Interviewer: The target is a YdaS family helix-turn-helix protein from Comamonadaceae: MNLKNYLFTKDKQGRIDFAASCGTTLGHLTNVANGYRAASVELAVLIEQQSGGEVTRQELFPDRYARMWPELGLGVPVSNHIS

The starting minibinder is: SLEDLAEEVARSAGLSRRALEWVELQMAGFFYDPGDEIARGMSRRERRRLVREAVREAARAQAEGGEDEYRRRVDRFFRRARRSLRRRLERLLR

The two are predicted to dock like this:
């Protein structure tokens, strides 16, 4: 499940509490969820742990996976820079 | 507060609670990330205008295509607003 959808399953206080359990604020976590901020490795581990695996590191770093395995992009156009 | 304003406009526009929560989720990142200064240069008047327009965009989207539409259009609205403010900051910093 992506982080933004996971947060949207909670009410406002539940989102605040989840962010705190990950050692961050809801504002920062929301910016990570929207792709405006990169999660640190530490934050990504905590999100996966505190979500019980519902949000995985692969879902938090989709750009990294696309760069590392562009051929597995499953219908996403491959950049000429990757070939 | 900006949240009270969002609730007032949502009630007036007939926006569902779930759609309002989607707007408020974007507001949390836009206005209240301690590590992100994108909104700090906005006047009170500019902040309130952005919130009203976001809620109204969500209401139009809800009416046109329900949850799938308001999720997409609210996210696009805040992405565009952030891009515009970033361009303003880049011009000031040169």
């Amino acid at each position: 499940m992506n982080l933004k959808n996971y947060l949207f399953t909670k009410d406002k206080q539940g989102r605040i509490d989840f962010a705190a359990s990950c050692g961050t604020t809801l504002g920062h976590l929301t910016n990570v969820a929207n792709g405006y901020r990169a999660a640190s490795v530490e934050l990504a581990v905590l999100i996966e742990q505190q979500s019980g695996g519902e949000v995985t590191r692969q879902e938090l770093f989709p750009d990294r996976y696309a760069r590392m395995w562009p051929e597995l992009g499953l219908g996403v156009p491959v950049s000429n820079h990757i070939s | 507060s900006l949240e009270d304003l969002a609730e007032e406009v949502a009630r007036s526009a007939g926006l569902s609670r779930r759609a309002l929560e989607w707007v408020e989720l974007q507001m949390a990142g836009f206005f209240y990330d301690p590590g992100d200064e994108i909104a700090r240069g906005m006047s009170r008047r500019e902040r309130r205008r952005l919130v009203r327009e976001a809620v109204r965009e969500a209401a139009r989207a809800q009416a046109e295509g329900g949850e799938d539409e308001y999720r997409r259009r609210v996210d696009r609205f805040f992405r565009r607003a952030r891009r515009s403010l970033r361009r303003r900051l880049e011009r000031l910093l040169r």

Designer: All structures and binding effects here are computed predictions, not measurements.

Interviewer: Is the binder variant with Glu21 to Gln, Leu25 to Tyr and Asp33 to His predicted to bind worse?

Designer: Yes, far worse, with no reliable pose. The starting design remains the template, our best so far. Its loop residue Asp33 hydrogen-bonds to target His28 and Asn31, and Leu25 rests against target Thr30. Larger rings may fit neither site.

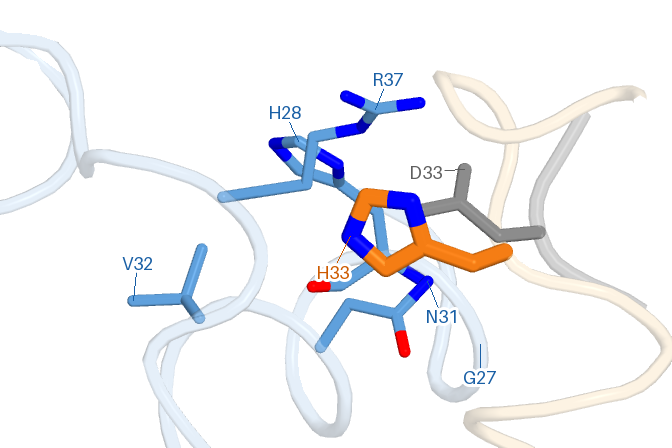
Asp33 to His is overlaid near target Gly27, His28 and Asn31, with the old side chain gray, the new orange and the target blue. Only one of the repeated predictions is pictured each time, with dashes for its possible hydrogen bonds; the text counts only contacts that most of the models share.

Interviewer: Would Pro34 to Gln, Tyr70 to Trp and Arg82 to Met be expected to bind better or worse?

Designer: Worse. Trp70 gains packing on target Phe8, but Met82 keeps only arginine's contact with target Tyr36, losing its hydrogen bond to Asn31. The binder's Arg18 and Asp33 also lose hydrogen bonds.

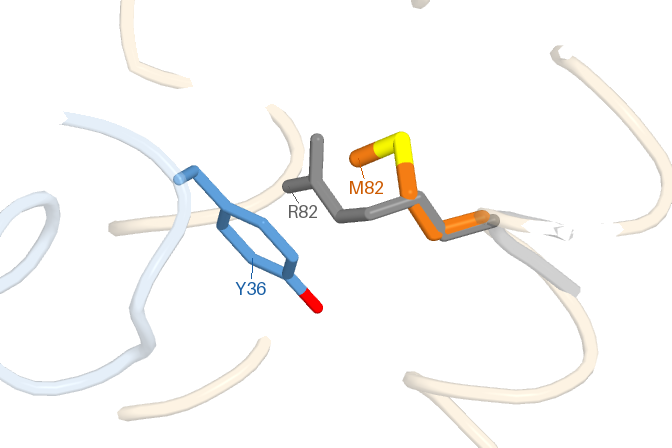
Arg82 to Met is shown beside target Tyr36.

Interviewer: Categorise the predicted effect of Glu3 to Gln, Arg18 to Lys and Gly29 to Lys.

Designer: Strongly affinity-reducing, without a dependable pose. In helix 2, Gly29 hydrogen-bonds through its backbone to target Asn31, an approach that may leave no room for lysine.

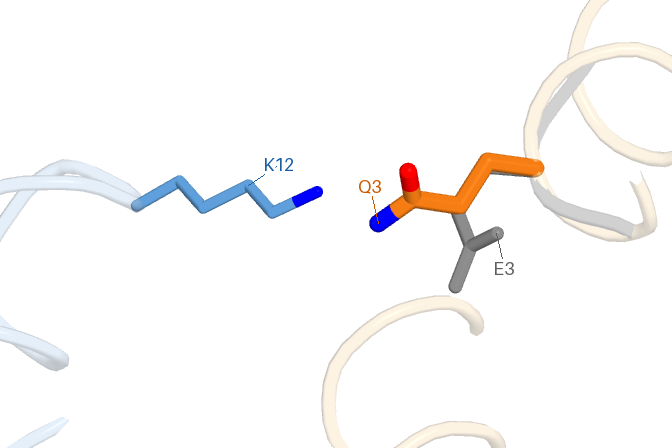
Glu3 to Gln is overlaid near target Lys12.

Interviewer: Might Asp33 to Asn, Gly35 to Gln and Asp75 to Met be expected to bind more poorly?

Designer: Yes, much more poorly, and the placement is uncertain. Both acids become neutral, and methionine cannot reproduce the salt bridge from Asp75, on helix 4, to target Lys4.

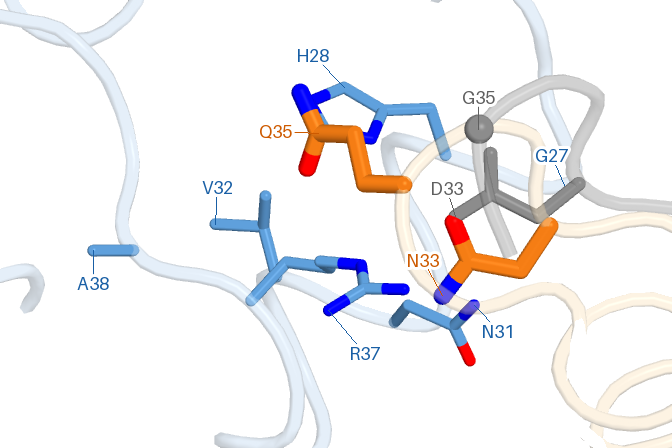
Asp33 to Asn and Gly35 to Gln are overlaid near target His28, Asn31 and Arg37.

Interviewer: Is Leu25 to Lys, with Gln26 to Ser and Glu67 to Leu, predicted to weaken binding?

Designer: Yes, greatly, leaving no trustworthy pose. Lysine brings charge where leucine meets target Thr30, and serine may be too short for Gln26's hydrogen bond to target Asn34.

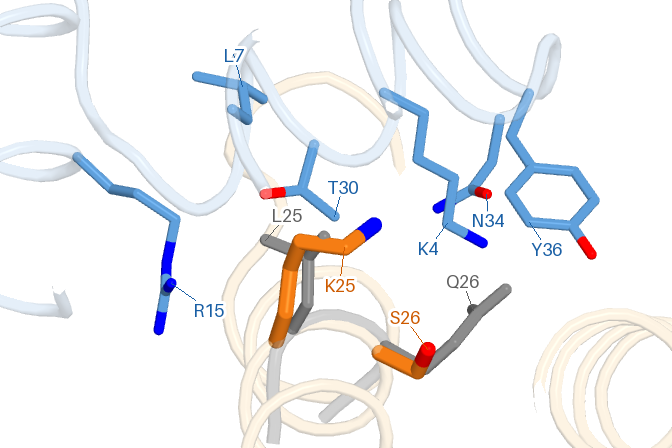
Leu25 to Lys and Gln26 to Ser are overlaid near target Arg15, Thr30 and Asn34.

Interviewer: Would Arg18 to Lys, Arg71 to Asn and Phe78 to Leu model better or worse?

Designer: Far worse, with no settled placement. Both template arginines lie against target Phe8. Arg18 also hydrogen-bonds to its backbone, and Arg71 to target Asn5. The replacements may lack the reach or geometry for both jobs.

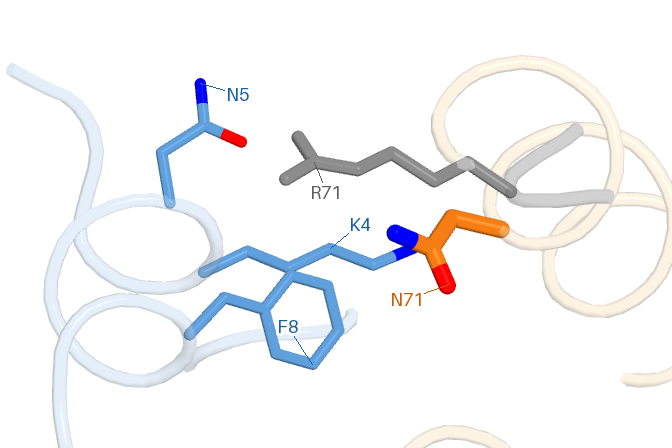
Arg71 to Asn is shown with target Lys4, Asn5 and Phe8.

Interviewer: How would you categorise the prediction for Phe30 to Met, Tyr32 to Asp and Gly35 to Asp?

Designer: Affinity-enhancing, so this becomes the template. Local contacts explain little: positions 30 and 32 still only graze the target, and 35 keeps its backbone hydrogen bond to target Arg37. Elsewhere, binder Glu21 gains a salt bridge to target Arg15, while Gln26 loses its bond to Asn34. Added acids may suit this positively charged surface, but no mutation can be credited alone.

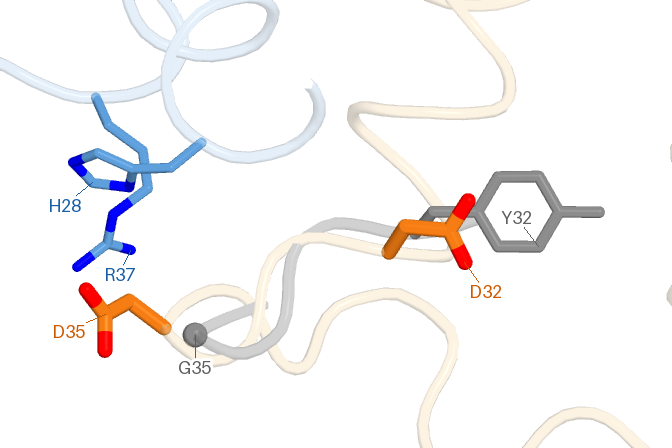
Gly35 to Asp and Tyr32 to Asp are shown with target His28 and Arg37.

Interviewer: Might we expect poorer binding from Arg18 to Ser, Leu25 to Ala and Asp75 to Gln?

Designer: Yes, far poorer, with no convincing pose. Small residues probably cannot replace Arg18 against target Phe8, or Leu25 against target Arg15 and Thr30. Glutamine also lacks the charge to pair with target Lys4.

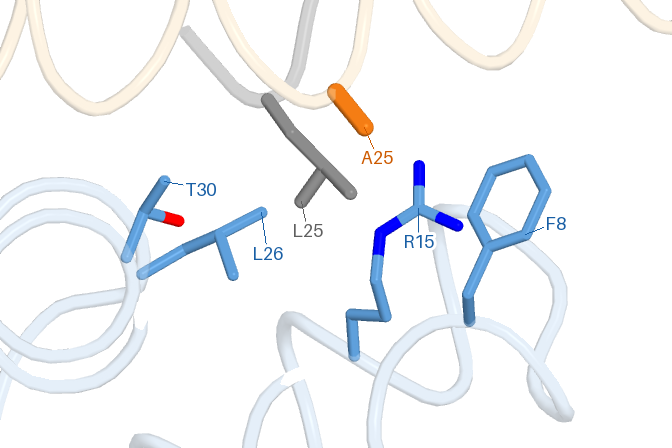
Leu25 to Ala is shown with target Phe8, Arg15 and Thr30.

Interviewer: Is the variant with Arg18 to Ala, Trp22 to Asp and Asp35 to Ala predicted to bind worse?

Designer: Yes, worse. Ala18 loses hold of target Phe8. Asp22 still touches that ring but lacks tryptophan's packing on target Lys4. Ala35 keeps the bond to target Arg37, which uses the binder's backbone.

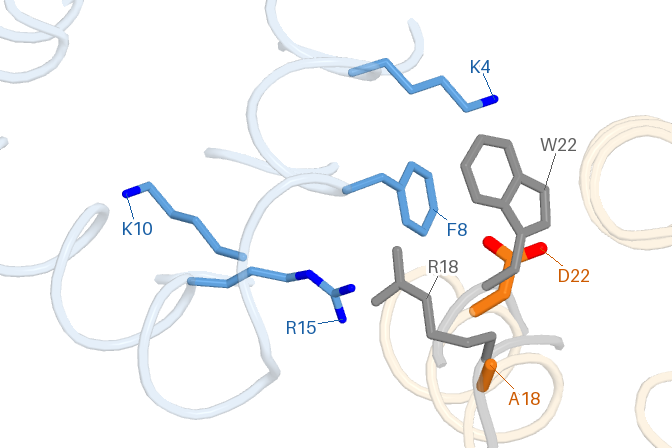
Trp22 to Asp and Arg18 to Ala are shown with target Lys4 and Phe8.

Interviewer: Would Arg18 to Ala, Asp32 to Ser and Arg82 to Ile be expected to help or hurt?

Designer: Hurt, badly. Ile82 still meets target Tyr36, but Ala18 only brushes target Phe8 and Ser32 has no lasting contact. Binder Glu21 and Asp33 also lose their bonds to target Arg15 and His28, respectively.

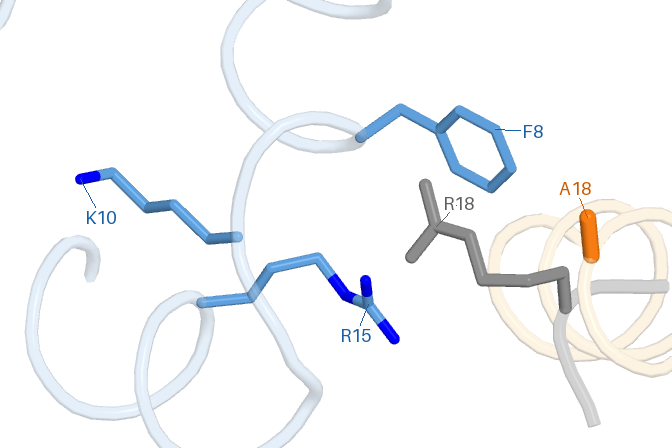
Arg18 to Ala is shown with target Phe8, Lys10 and Arg15.

Interviewer: Categorise Asp35 to Glu, Tyr70 to Phe and Asp75 to Gln, as modelled.

Designer: Affinity-reducing. Glu35 trades the bond to target Arg37 for packing on His28, and Gln75 gives up the salt bridge to target Lys4. New backbone bonds from binder Asp32 apparently do not offset these and other losses.

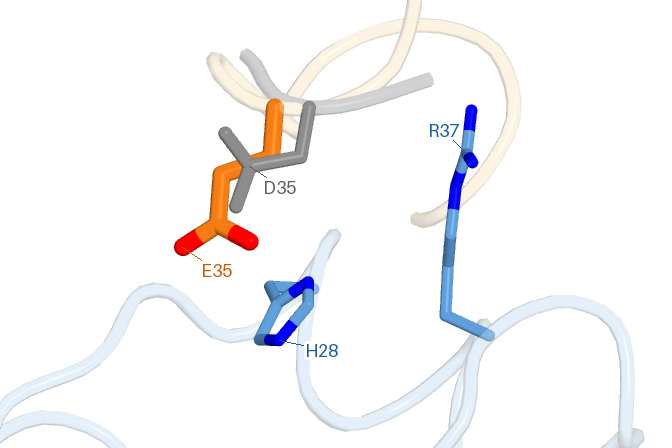
Asp35 to Glu is shown with target His28 and Arg37.

Interviewer: Might Gly29 to Gln, Asp36 to Glu and Arg79 to Gln be expected to weaken binding?

Designer: Yes, severely, and no clear pose emerges. Gly29 and Asp36 both hydrogen-bond to target Asn31 in the template. Crowding is again plausible, though glycine is never changed alone.

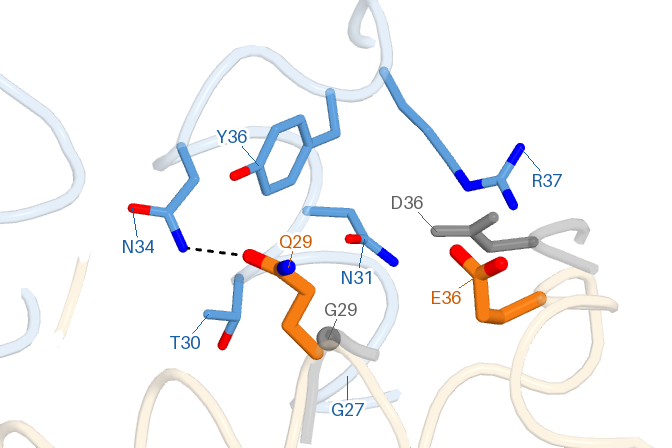
Gly29 to Gln and Asp36 to Glu are shown with target Thr30, Asn31 and Arg37.

Interviewer: Is binding predicted to worsen with Glu3 to Gly, Asp33 to Leu and Asp35 to Glu?

Designer: Yes. Glycine removes the salt bridge from helix 1 to target Lys12. Leu33 still lies against target Gly27 and His28, but its side chain cannot hydrogen-bond. Glu35 again loses the bond to target Arg37.

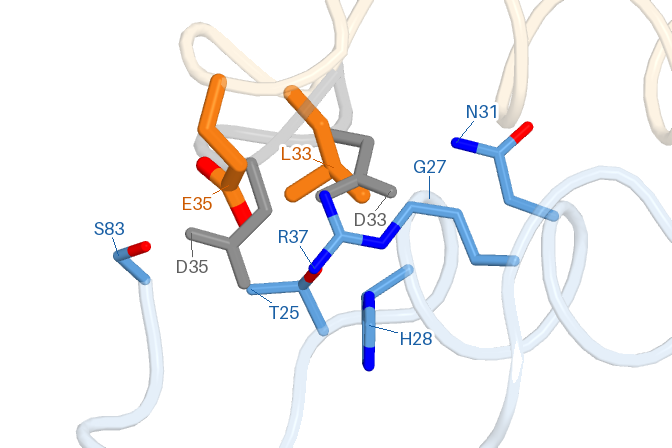
Asp33 to Leu and Asp35 to Glu are shown with target Gly27, His28, Asn31 and Arg37.

Interviewer: Would Glu21 to Arg, Asp36 to Ile and Arg82 to Glu model better or worse?

Designer: Far worse. Arg21 bonds to target Phe8's backbone while binder Arg18 loses that bond, and it puts positive charge beside target Arg15, probably turning attraction into repulsion. Ile36 swaps the bond to target Asn31 for packing on Arg37.

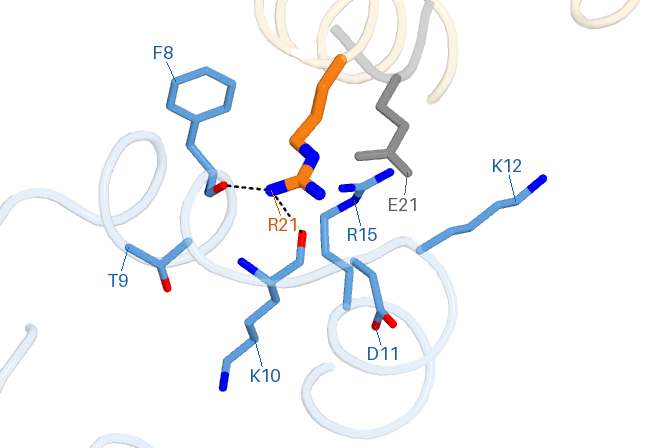
Glu21 to Arg is shown with target Phe8 and Arg15.

Interviewer: Which predicted category fits Arg18 to Ala, Trp22 to Tyr and Asp35 to Pro?

Designer: Affinity-reducing. Tyr22 preserves the packing on target Lys4 and Phe8, so suspicion falls on the others. Ala18 hardly reaches Phe8, and Pro35, which has no backbone NH, loses the bond to target Arg37.

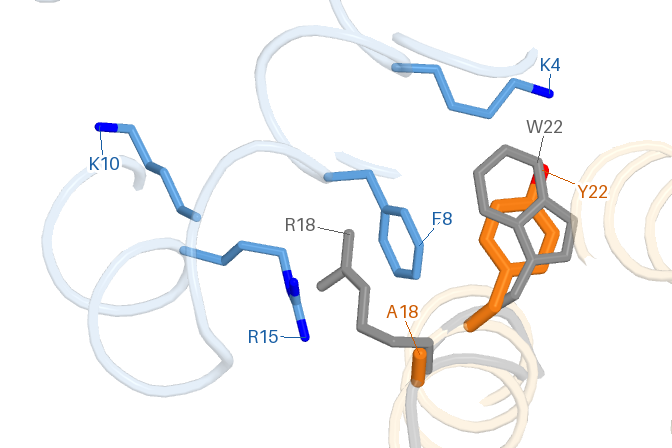
Trp22 to Tyr and Arg18 to Ala are shown with target Lys4 and Phe8.

Interviewer: Might Gln26 to Asp, Arg82 to His and Leu93 to Arg be expected to bind more poorly?

Designer: No, binding should improve, and these are carried forward. Where glutamine only skims the target, Asp26 forms a salt bridge with Lys4 and a hydrogen bond to Asn34. His82 keeps the packing on target Tyr36, and position 93 stays off the interface. The salt bridge is a plausible cause, since several poorer variants also regain the Asn34 bond, but it is not isolated.

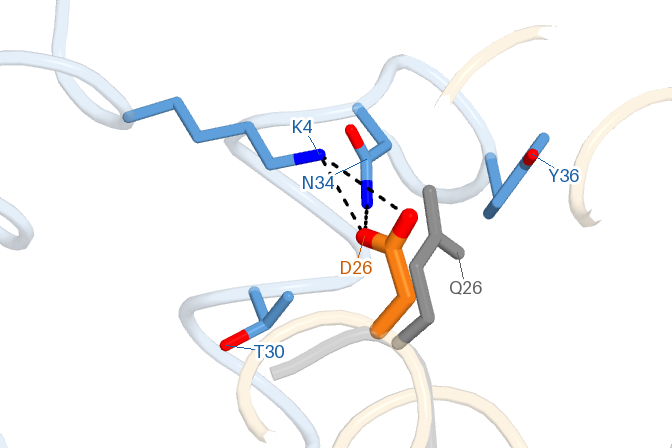
Gln26 to Asp is shown with target Lys4, Thr30, Asn34 and Tyr36.

Interviewer: Which design is best overall?

Designer: That one, combining Phe30 to Met, Tyr32 to Asp and Gly35 to Asp with Gln26 to Asp, Arg82 to His and Leu93 to Arg. It is predicted to bind far better than the start, with a confidently modelled interface.

Its sequence is: SLEDLAEEVARSAGLSRRALEWVELDMAGMFDDPDDEIARGMSRRERRRLVREAVREAARAQAEGGEDEYRRRVDRFFRRAHRSLRRRLERLRR

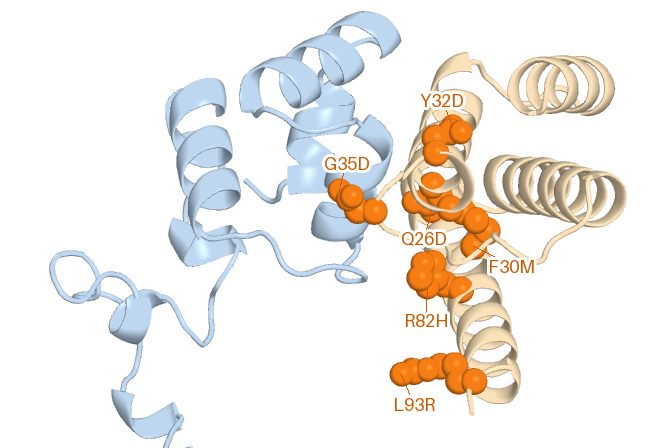
The final complex shows the target in pale blue, the binder in pale orange and the changed side chains as orange spheres.

Interviewer: What does this target want from a binder?

Designer: The predictions favor acids facing its positive residues: binder Asp26 and Asp75 at Lys4, Glu21 at Arg15, and Glu3 at Lys12. They favor surrounding target Phe8 with binder Arg18, Arg71, Leu25 and an aromatic at 22. Near target His28 and Asn31, they favor tiny Gly29 and hydrogen-bonding Asp33, while binder Arg79 and His82 hold target Tyr36.

They disfavor replacing Arg18, adding bulk at 29, removing those acids, or putting positive charge at 21. Because mutations always come in groups, each preference remains an inference.